Side-chain choices in an antibody Fv against Rpo11

The target was DNA-directed RNA polymerase subunit Rpo11: MEMDILKDSKEEIEVEMESLTLVEILRVYLNKDSAVTFAAWKREHPTKKPILAVKTKGKSAKKALSDAVDAITKDLNKIEDDFKKLK

The starting Fv, with its heavy chain (HC) and light chain (LC) each numbered sequentially, was: VH: EVQLVQSGAEVKKPGESLKISCKGSGYISPNDFDAWVRQMPGKGLEWMGMINIVNSDTRYSPSFQGQVTISADKSITTAYLQWSSLKASDTAMYYCAREQNDGYTLSIYWGQGTLVTVSS VL: DIVMTQTPLSSPVTLGQPASISCRSSQSDAEWYFQMIVSWLQQRPGQPPRLLIYKTSNRFSGVPDRFSGSGAGTDFTLKISRVEAEDVGVYYCMQIQKDSDTFGGGTKVEIK

The two are predicted to dock like this:
């Protein structure tokens, strides 16, 4: 997972990432966080890397990203456990 | 539950200064913001600005930047709204509101309002 | 820069009938793929506002289940399934942003 940080302040981060799929998953989970006031991505051209923008209030943008990754990981672990029950 | 108690109604003349207060009860989180909201007679709500009482991070609406001063006294959990020179057009109801956010629930608690009347 | 436009400005409703209030944001980030989130406030006559709905569709504690919120993109709706006399007042949509909050112009709900 490679990313280039384009903006980095307490309540705002912009990051360029390789995977549109990961960016979209992050956007969805970030928008579940009530401290996230804006979570969006853009891609200037289909051949260019997507850019994720995160703005927050009452929580740092880095903390919001970390919390989103933790929530994704938790849900993925739950899915894995549920599949084990199918055997 | 947070309770916000605002200072009493004010009757002032144009040119006078004024400082009104909003005292909060209960626990103060470093993530909370106290907002000031104006409601002119018969009109809607206008966001004026906000302050984090813990660290004094203060942000203003462009429409109110330079028109008022928002401040806080952390030791008594109180936010302030201040005019250096009142105008008749400042006649309005002023509310304070506390935004609390834990990442799951947004809570907004409102003070009872402070009526400011500015007339000659 | 964001303007929140509410319609209608006034909504006279017969007791027990539904009411529907719309809110549209002027947010013009056409190049960004995002989902806007709004809150709804109620202000009864002579009272301060109170929070009804946060994160577009979540009822705040103590809010009756006849209130519901929905929306996507820049268009949002507050519904009251059966208007009661205590629901008379002005309703505001609200967007919370990093550096500011924005209110809609308000919709007056009244009994006809």

All structures and outcomes here were predicted rather than measured, and real binding may differ.

Round 1 combined LC Y33A and LC I96F. The tyrosine lay against target R27 and W41, sharing a backbone hydrogen bond with the latter, while the isoleucine touched target K57. Checked in silico, the pair looked like a downgrade, and the start remained the working design. The variant could not be placed reliably, so lost aromatic packing and crowding near the lysine were only possible explanations.

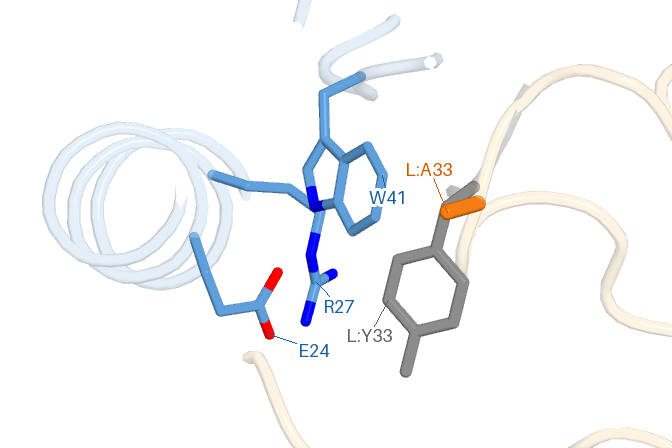
LC Y33A, with the old side chain gray, the new one orange, and target E24, R27 and W41 blue. Here and below, any dashes link polar atoms that lie close in one sampled model; the text goes by what most predictions agree on, which may be fewer bonds.

Round 2 made LC Q35D and LC I37L. The glutamine grazed target R27, N31 and A39, and the isoleucine grazed target N31. The prediction read as a large gain for binding, and both mutations entered the working design. The aspartate formed a salt bridge with target R27, the leucine brushed target N31 and V36, and LC K55 traded a hydrogen bond to the target backbone at K32 for bonds at D33 and V36. The new charge pair was a plausible cause, though it was not isolated here.

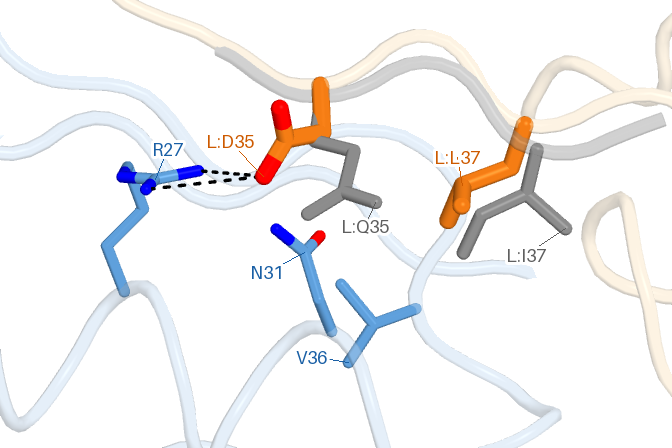
LC Q35D and I37L with target R27, N31 and V36.

Round 3 introduced HC N31Q, LC W32R and LC Y33N. The asparagine touched target G58, the tyrosine met target R27 and W41, and the tryptophan covered a strand surface including target F38, A40, I51 and A53. Once these were made, the predicted interaction was severely undermined, and they were dropped. No dependable binding geometry emerged. Arginine probably suited that largely nonpolar patch poorly, although the other mutations may have contributed.

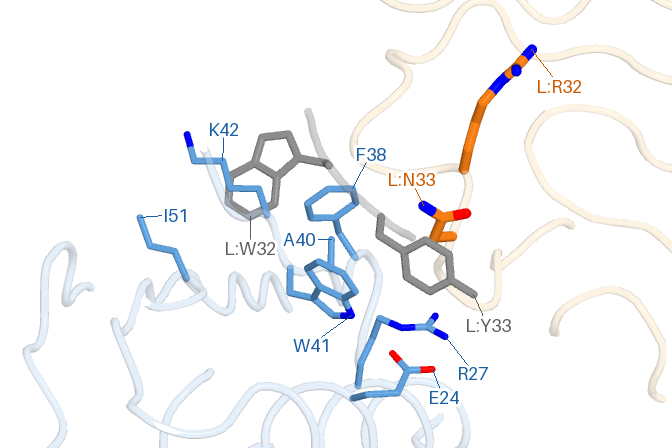
LC W32R and Y33N, overlaid on the earlier pose, with target E24, R27, F38, A40, W41, K42 and I51.

Round 4 tested LC Y33M alone, replacing the ring beside target R27 and W41. In predicted binding, the advantage went to the working design. Methionine kept both neighbors and the backbone hydrogen bond, so the contacts did not explain the loss.

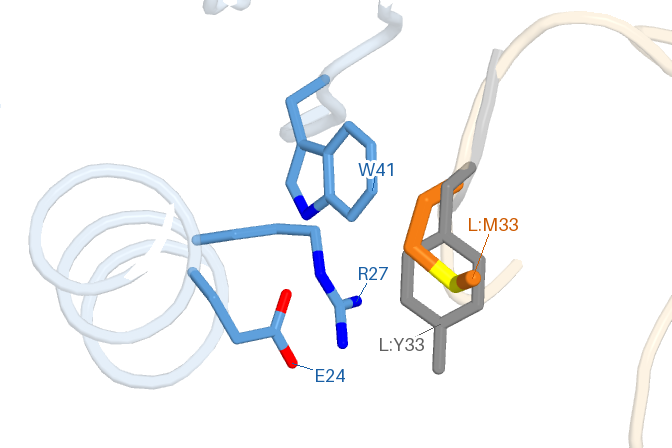
LC Y33M with target E24, R27 and W41.

Round 5 joined HC N31Q, LC Y33Q and LC D101L. The asparagine rested on target G58, the tyrosine on target R27 and W41, and the aspartate formed a salt bridge with target K57. The set was likely a major setback and was discarded. Its placement was uncertain, but leucine could not have supplied the negative charge that complemented the lysine.

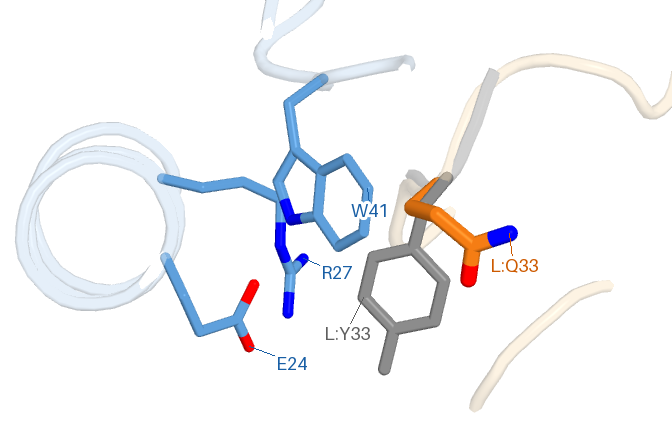
LC Y33Q with target E24, R27 and W41.

Round 6 made LC F34V, shrinking a side chain that lay on target F38 and A40. Checked computationally, it looked like a wash, and phenylalanine stayed. Valine reached the same residues, suggesting that a smaller nonpolar group could serve here.

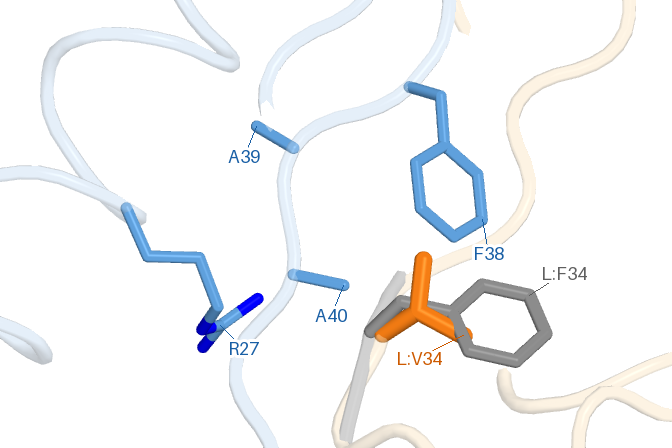
LC F34V with target R27, F38, A39 and A40.

Round 7 paired LC E31D with LC K55R. The glutamate formed a salt bridge with target K42, and the lysine donated hydrogen bonds to the target backbone at N31, D33 and V36. The computed result amounted to a heavy loss for binding, and neither was kept. The model gave no trustworthy complex. Both mutations preserved charge, so reach or shape probably mattered: aspartate is shorter than glutamate, and arginine ends in a broader group than lysine.

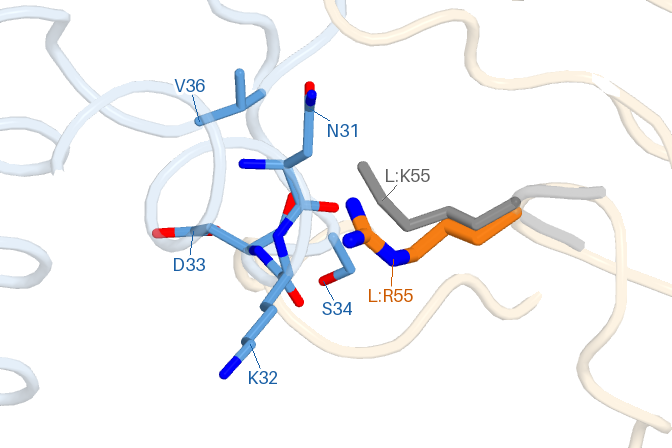
LC K55R, overlaid on the earlier pose, with target N31, K32, D33, S34 and V36.

Round 8 made HC N101H and LC Y33Q. The asparagine touched target S34 and A35, and the tyrosine target R27 and W41. With both in place, the modelled interaction was strengthened, and this became the working design. Histidine kept the packing and added a hydrogen bond to the backbone of target S34, while nearby HC Y104 settled against target K32 and D33. Glutamine retained the tyrosine's contacts. A better fit of the HC loop may have been responsible, but neither mutation was tested alone.

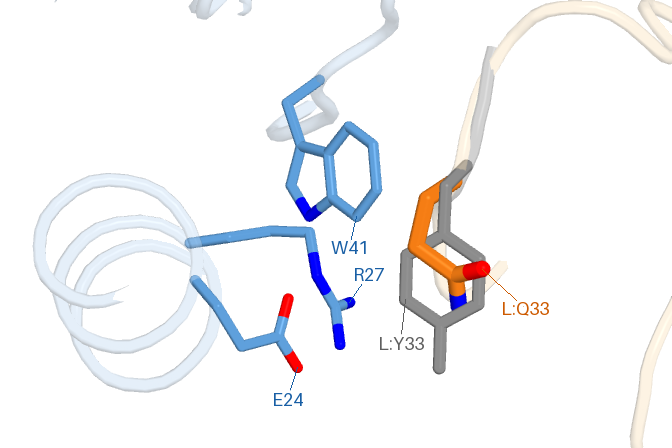
LC Y33Q beside target E24, R27 and W41.

Round 9 combined HC T105G and LC D101L. The threonine's backbone hydrogen-bonded to target S34, and the aspartate paired with target K57. The working design held a wide advantage in predicted binding, and the variant had no well-defined placement. Glycine may have loosened the loop, while the mutation shared with round 5 again raised suspicion about the lost charge.

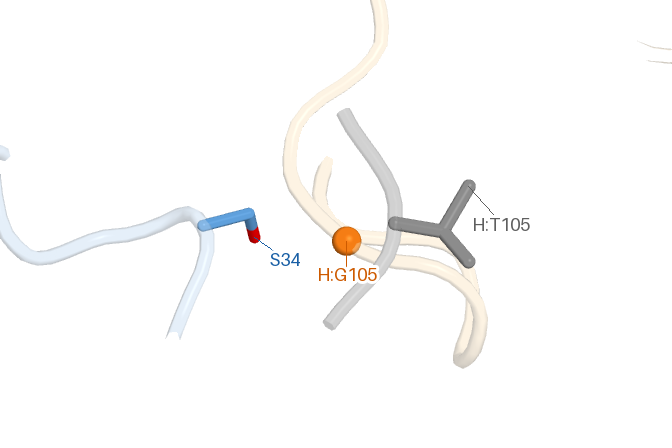
HC T105G, overlaid on the earlier pose, with target S34.

Round 10 made HC M50Y and HC R59K. The methionine lay against target K57, and the arginine formed a salt bridge with target E11. This was predicted to be a severe setback and was not adopted. Tyrosine still touched target K57, but LC I96 no longer did, and the new lysine found no steady partner. Its shorter reach, the tyrosine's bulk, or both could have been responsible.

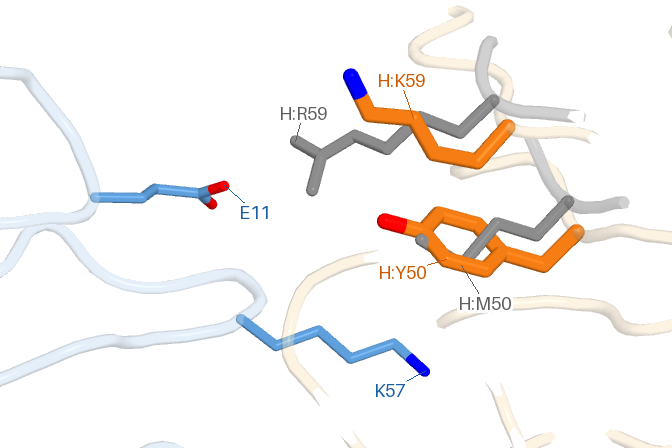
HC M50Y and R59K with target E11 and K57.

Round 11 introduced HC N31D and HC F33G, at residues touching target G58 and K57, respectively. In silico, the pair looked like a downgrade and was set aside. Aspartate kept its contact, whereas glycine made none that persisted, probably leaving the hydrocarbon stem of target K57 less well covered.

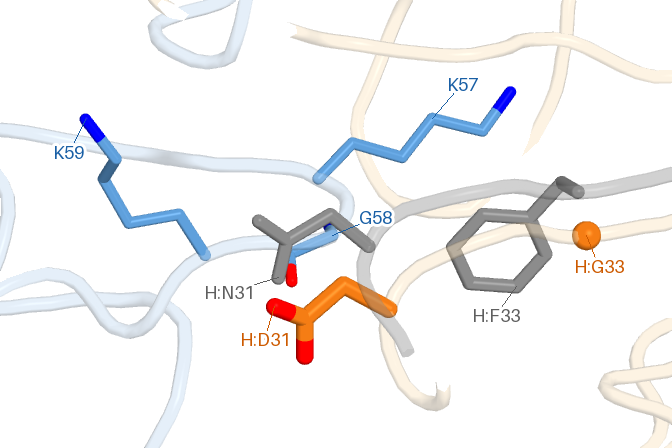
HC N31D and F33G with target K57, G58 and K59.

Round 12 made LC Q33W and LC D35Q. The original glutamine lay against target R27 and W41, and the aspartate paired with that same arginine. The prediction pointed to a loss for binding, so the working design stood. Tryptophan preserved the contacts at its position, but LC Q35 only skimmed target R27 and N31, making the missing salt bridge the likelier cause.

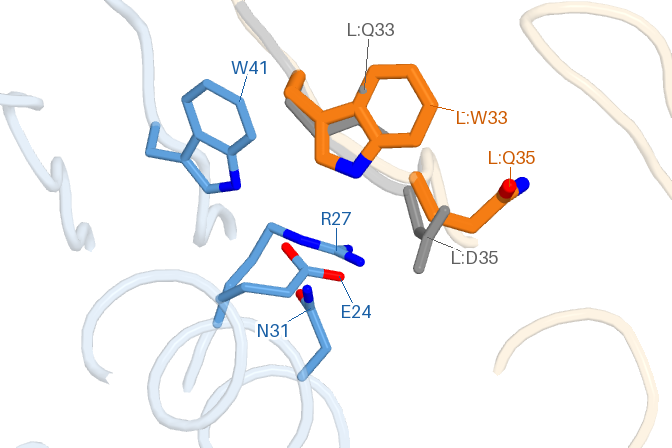
LC Q33W and D35Q with target E24, R27, N31 and W41.

Round 13 combined HC F33Q, HC G103Y and LC Q33F. The phenylalanine touched target K57, the glycine's backbone bonded to target S34, and the glutamine met target R27 and W41. Once these were made, the predicted interaction remained about as strong, and none was carried forward. Both replacements at position 33 kept their contacts. The tyrosine gave up the bonds to target S34 but bonded to the backbone of target Y29 and touched target D33 and A71, so gains and losses may have cancelled.

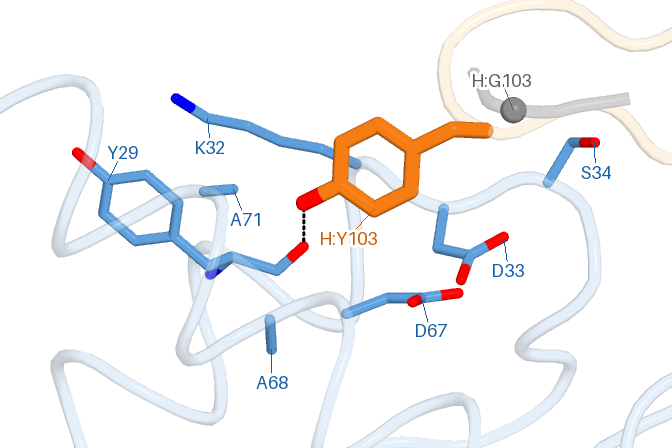
HC G103Y with target Y29, K32, D33, S34, D67, A68 and A71.

Round 14 tested LC D35W alone, replacing the salt-bridge partner of target R27. In computed binding, the advantage lay firmly with the working design. Tryptophan rested against the arginine but could not balance its charge, suggesting that this site favored a small acid over added surface.

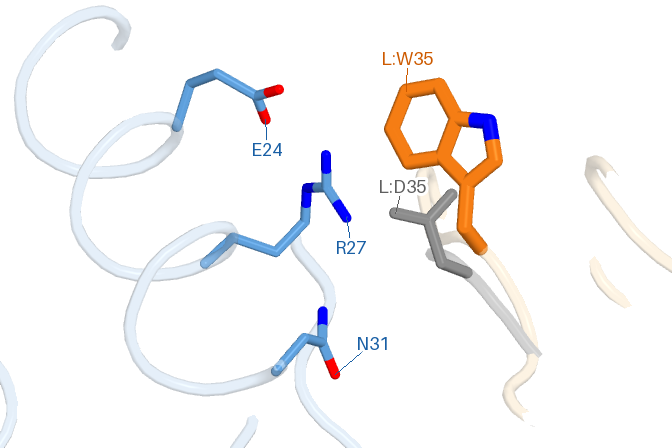
LC D35W with target E24, R27 and N31.

Round 15 made LC M36I, at a residue with no consistent target contact. It was likely an improvement and joined the working design. Isoleucine also lacked a steady contact, but LC W32 now reached target E14 and I51 again. The effect was presumably indirect, with the branched side chain adjusting the loop that carried the tryptophan.

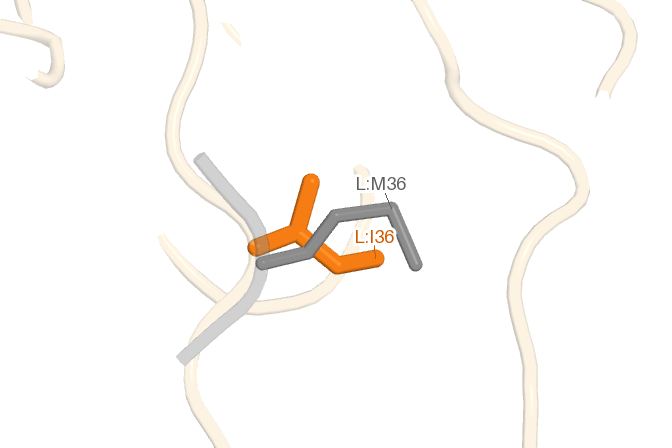
LC M36I, with no target residue close enough to be drawn.

Round 16 introduced LC E31Y, LC D35S and LC D101Q, replacing acids paired with target K42, R27 and K57, respectively. Checked in silico, the set looked like a steep downgrade and was rejected. The model could not seat the variant with confidence. Losing the salt bridges was the probable reason, though their individual shares were unknown.

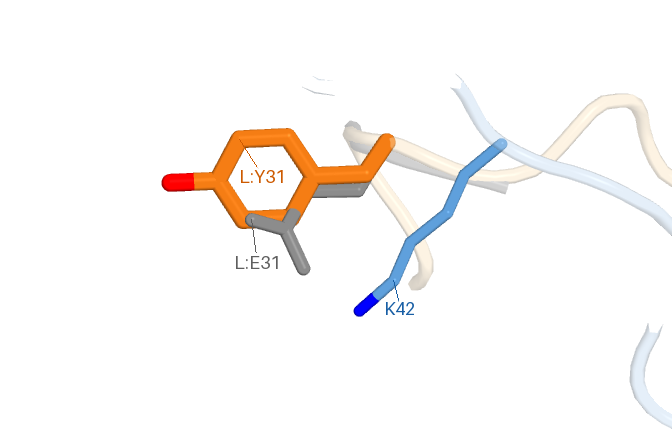
LC E31Y with target K42.

Round 17 made HC E99S, LC I96Y and LC K98H. The glutamate formed a salt bridge with target K57, which the isoleucine also touched. LC K98 lay against target E11 and bonded through its backbone to target T37. By the model's account this was a large loss for binding, and the working design stayed. Histidine touched target E11 and K55 and bonded to the backbone of target T56, but serine and tyrosine held no stable contacts. Stripping partners from target K57 probably outweighed anything gained.

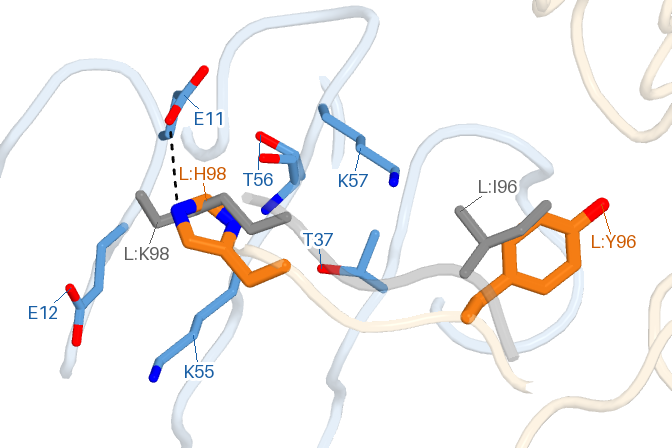
LC K98H and I96Y with target E11, E12, T37, K55, T56 and K57.

Round 18 combined HC Y104R, LC Q33Y and LC K98Q. The outgoing tyrosine touched target K32 and D33, the glutamine target W41, and the lysine target E11 and T37. With these made, the predicted interaction was strengthened, and all were kept. LC Y33 regained packing against target R27, while LC Q98 bonded to the target backbone at E11 and T56 and touched target K55. The arginine sat beside the like-charged target K32, so the LC contacts offered the easier explanation, although no single mutation could be credited.

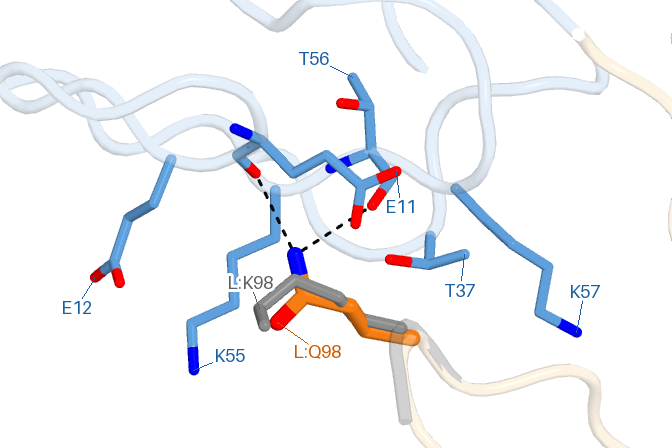
LC K98Q with target E11, E12, T37, K55, T56 and K57.

The round 18 variant was the best overall, with a confidently modelled interface and far better predicted binding than the start. It carried HC N101H and Y104R and LC Q35D, M36I, I37L and K98Q, with LC position 33 back at tyrosine. Its sequence was: VH: EVQLVQSGAEVKKPGESLKISCKGSGYISPNDFDAWVRQMPGKGLEWMGMINIVNSDTRYSPSFQGQVTISADKSITTAYLQWSSLKASDTAMYYCAREQHDGRTLSIYWGQGTLVTVSS VL: DIVMTQTPLSSPVTLGQPASISCRSSQSDAEWYFDILVSWLQQRPGQPPRLLIYKTSNRFSGVPDRFSGSGAGTDFTLKISRVEAEDVGVYYCMQIQQDSDTFGGGTKVEIK

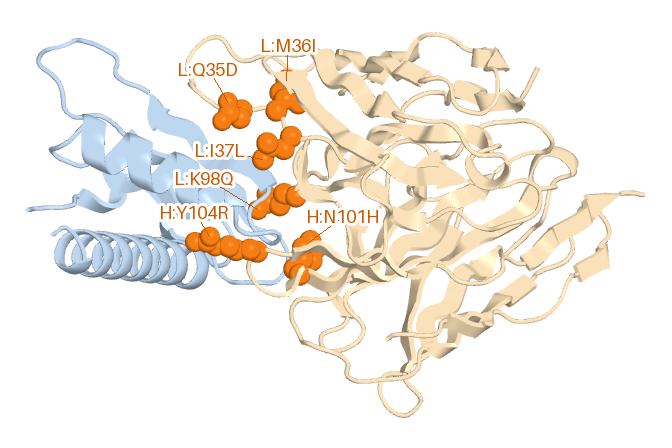
The whole final complex, with the target pale blue, the binder pale orange, and side chains that differ from the start as orange spheres.

The predictions favored a binder that answered the target's charges: LC D35 for target R27, LC E31 for target K42, HC E99 and LC D101 for target K57, and HC R59 for target E11. Of these, only LC D35 was probed alone. They also favored packing around target K57 from HC F33, HC M50 and LC I96, and a broad aromatic, LC W32, on the target's strands. The loop around target S34 was held by hydrogen bonds from LC K55, HC H101 and the neighboring HC backbone, and the best design added a neutral polar group at LC 98 and a branched residue at LC 36.

LC 34 tolerated a smaller hydrophobe, and LC 33 kept its backbone bond to target W41 with several side chains, although tyrosine was preferred to methionine. The predictions disfavored variants that removed the paired acids, put a charge in place of LC W32, or crowded or uncovered target K57, and they cautioned against assuming that a swap preserving charge would preserve the contact.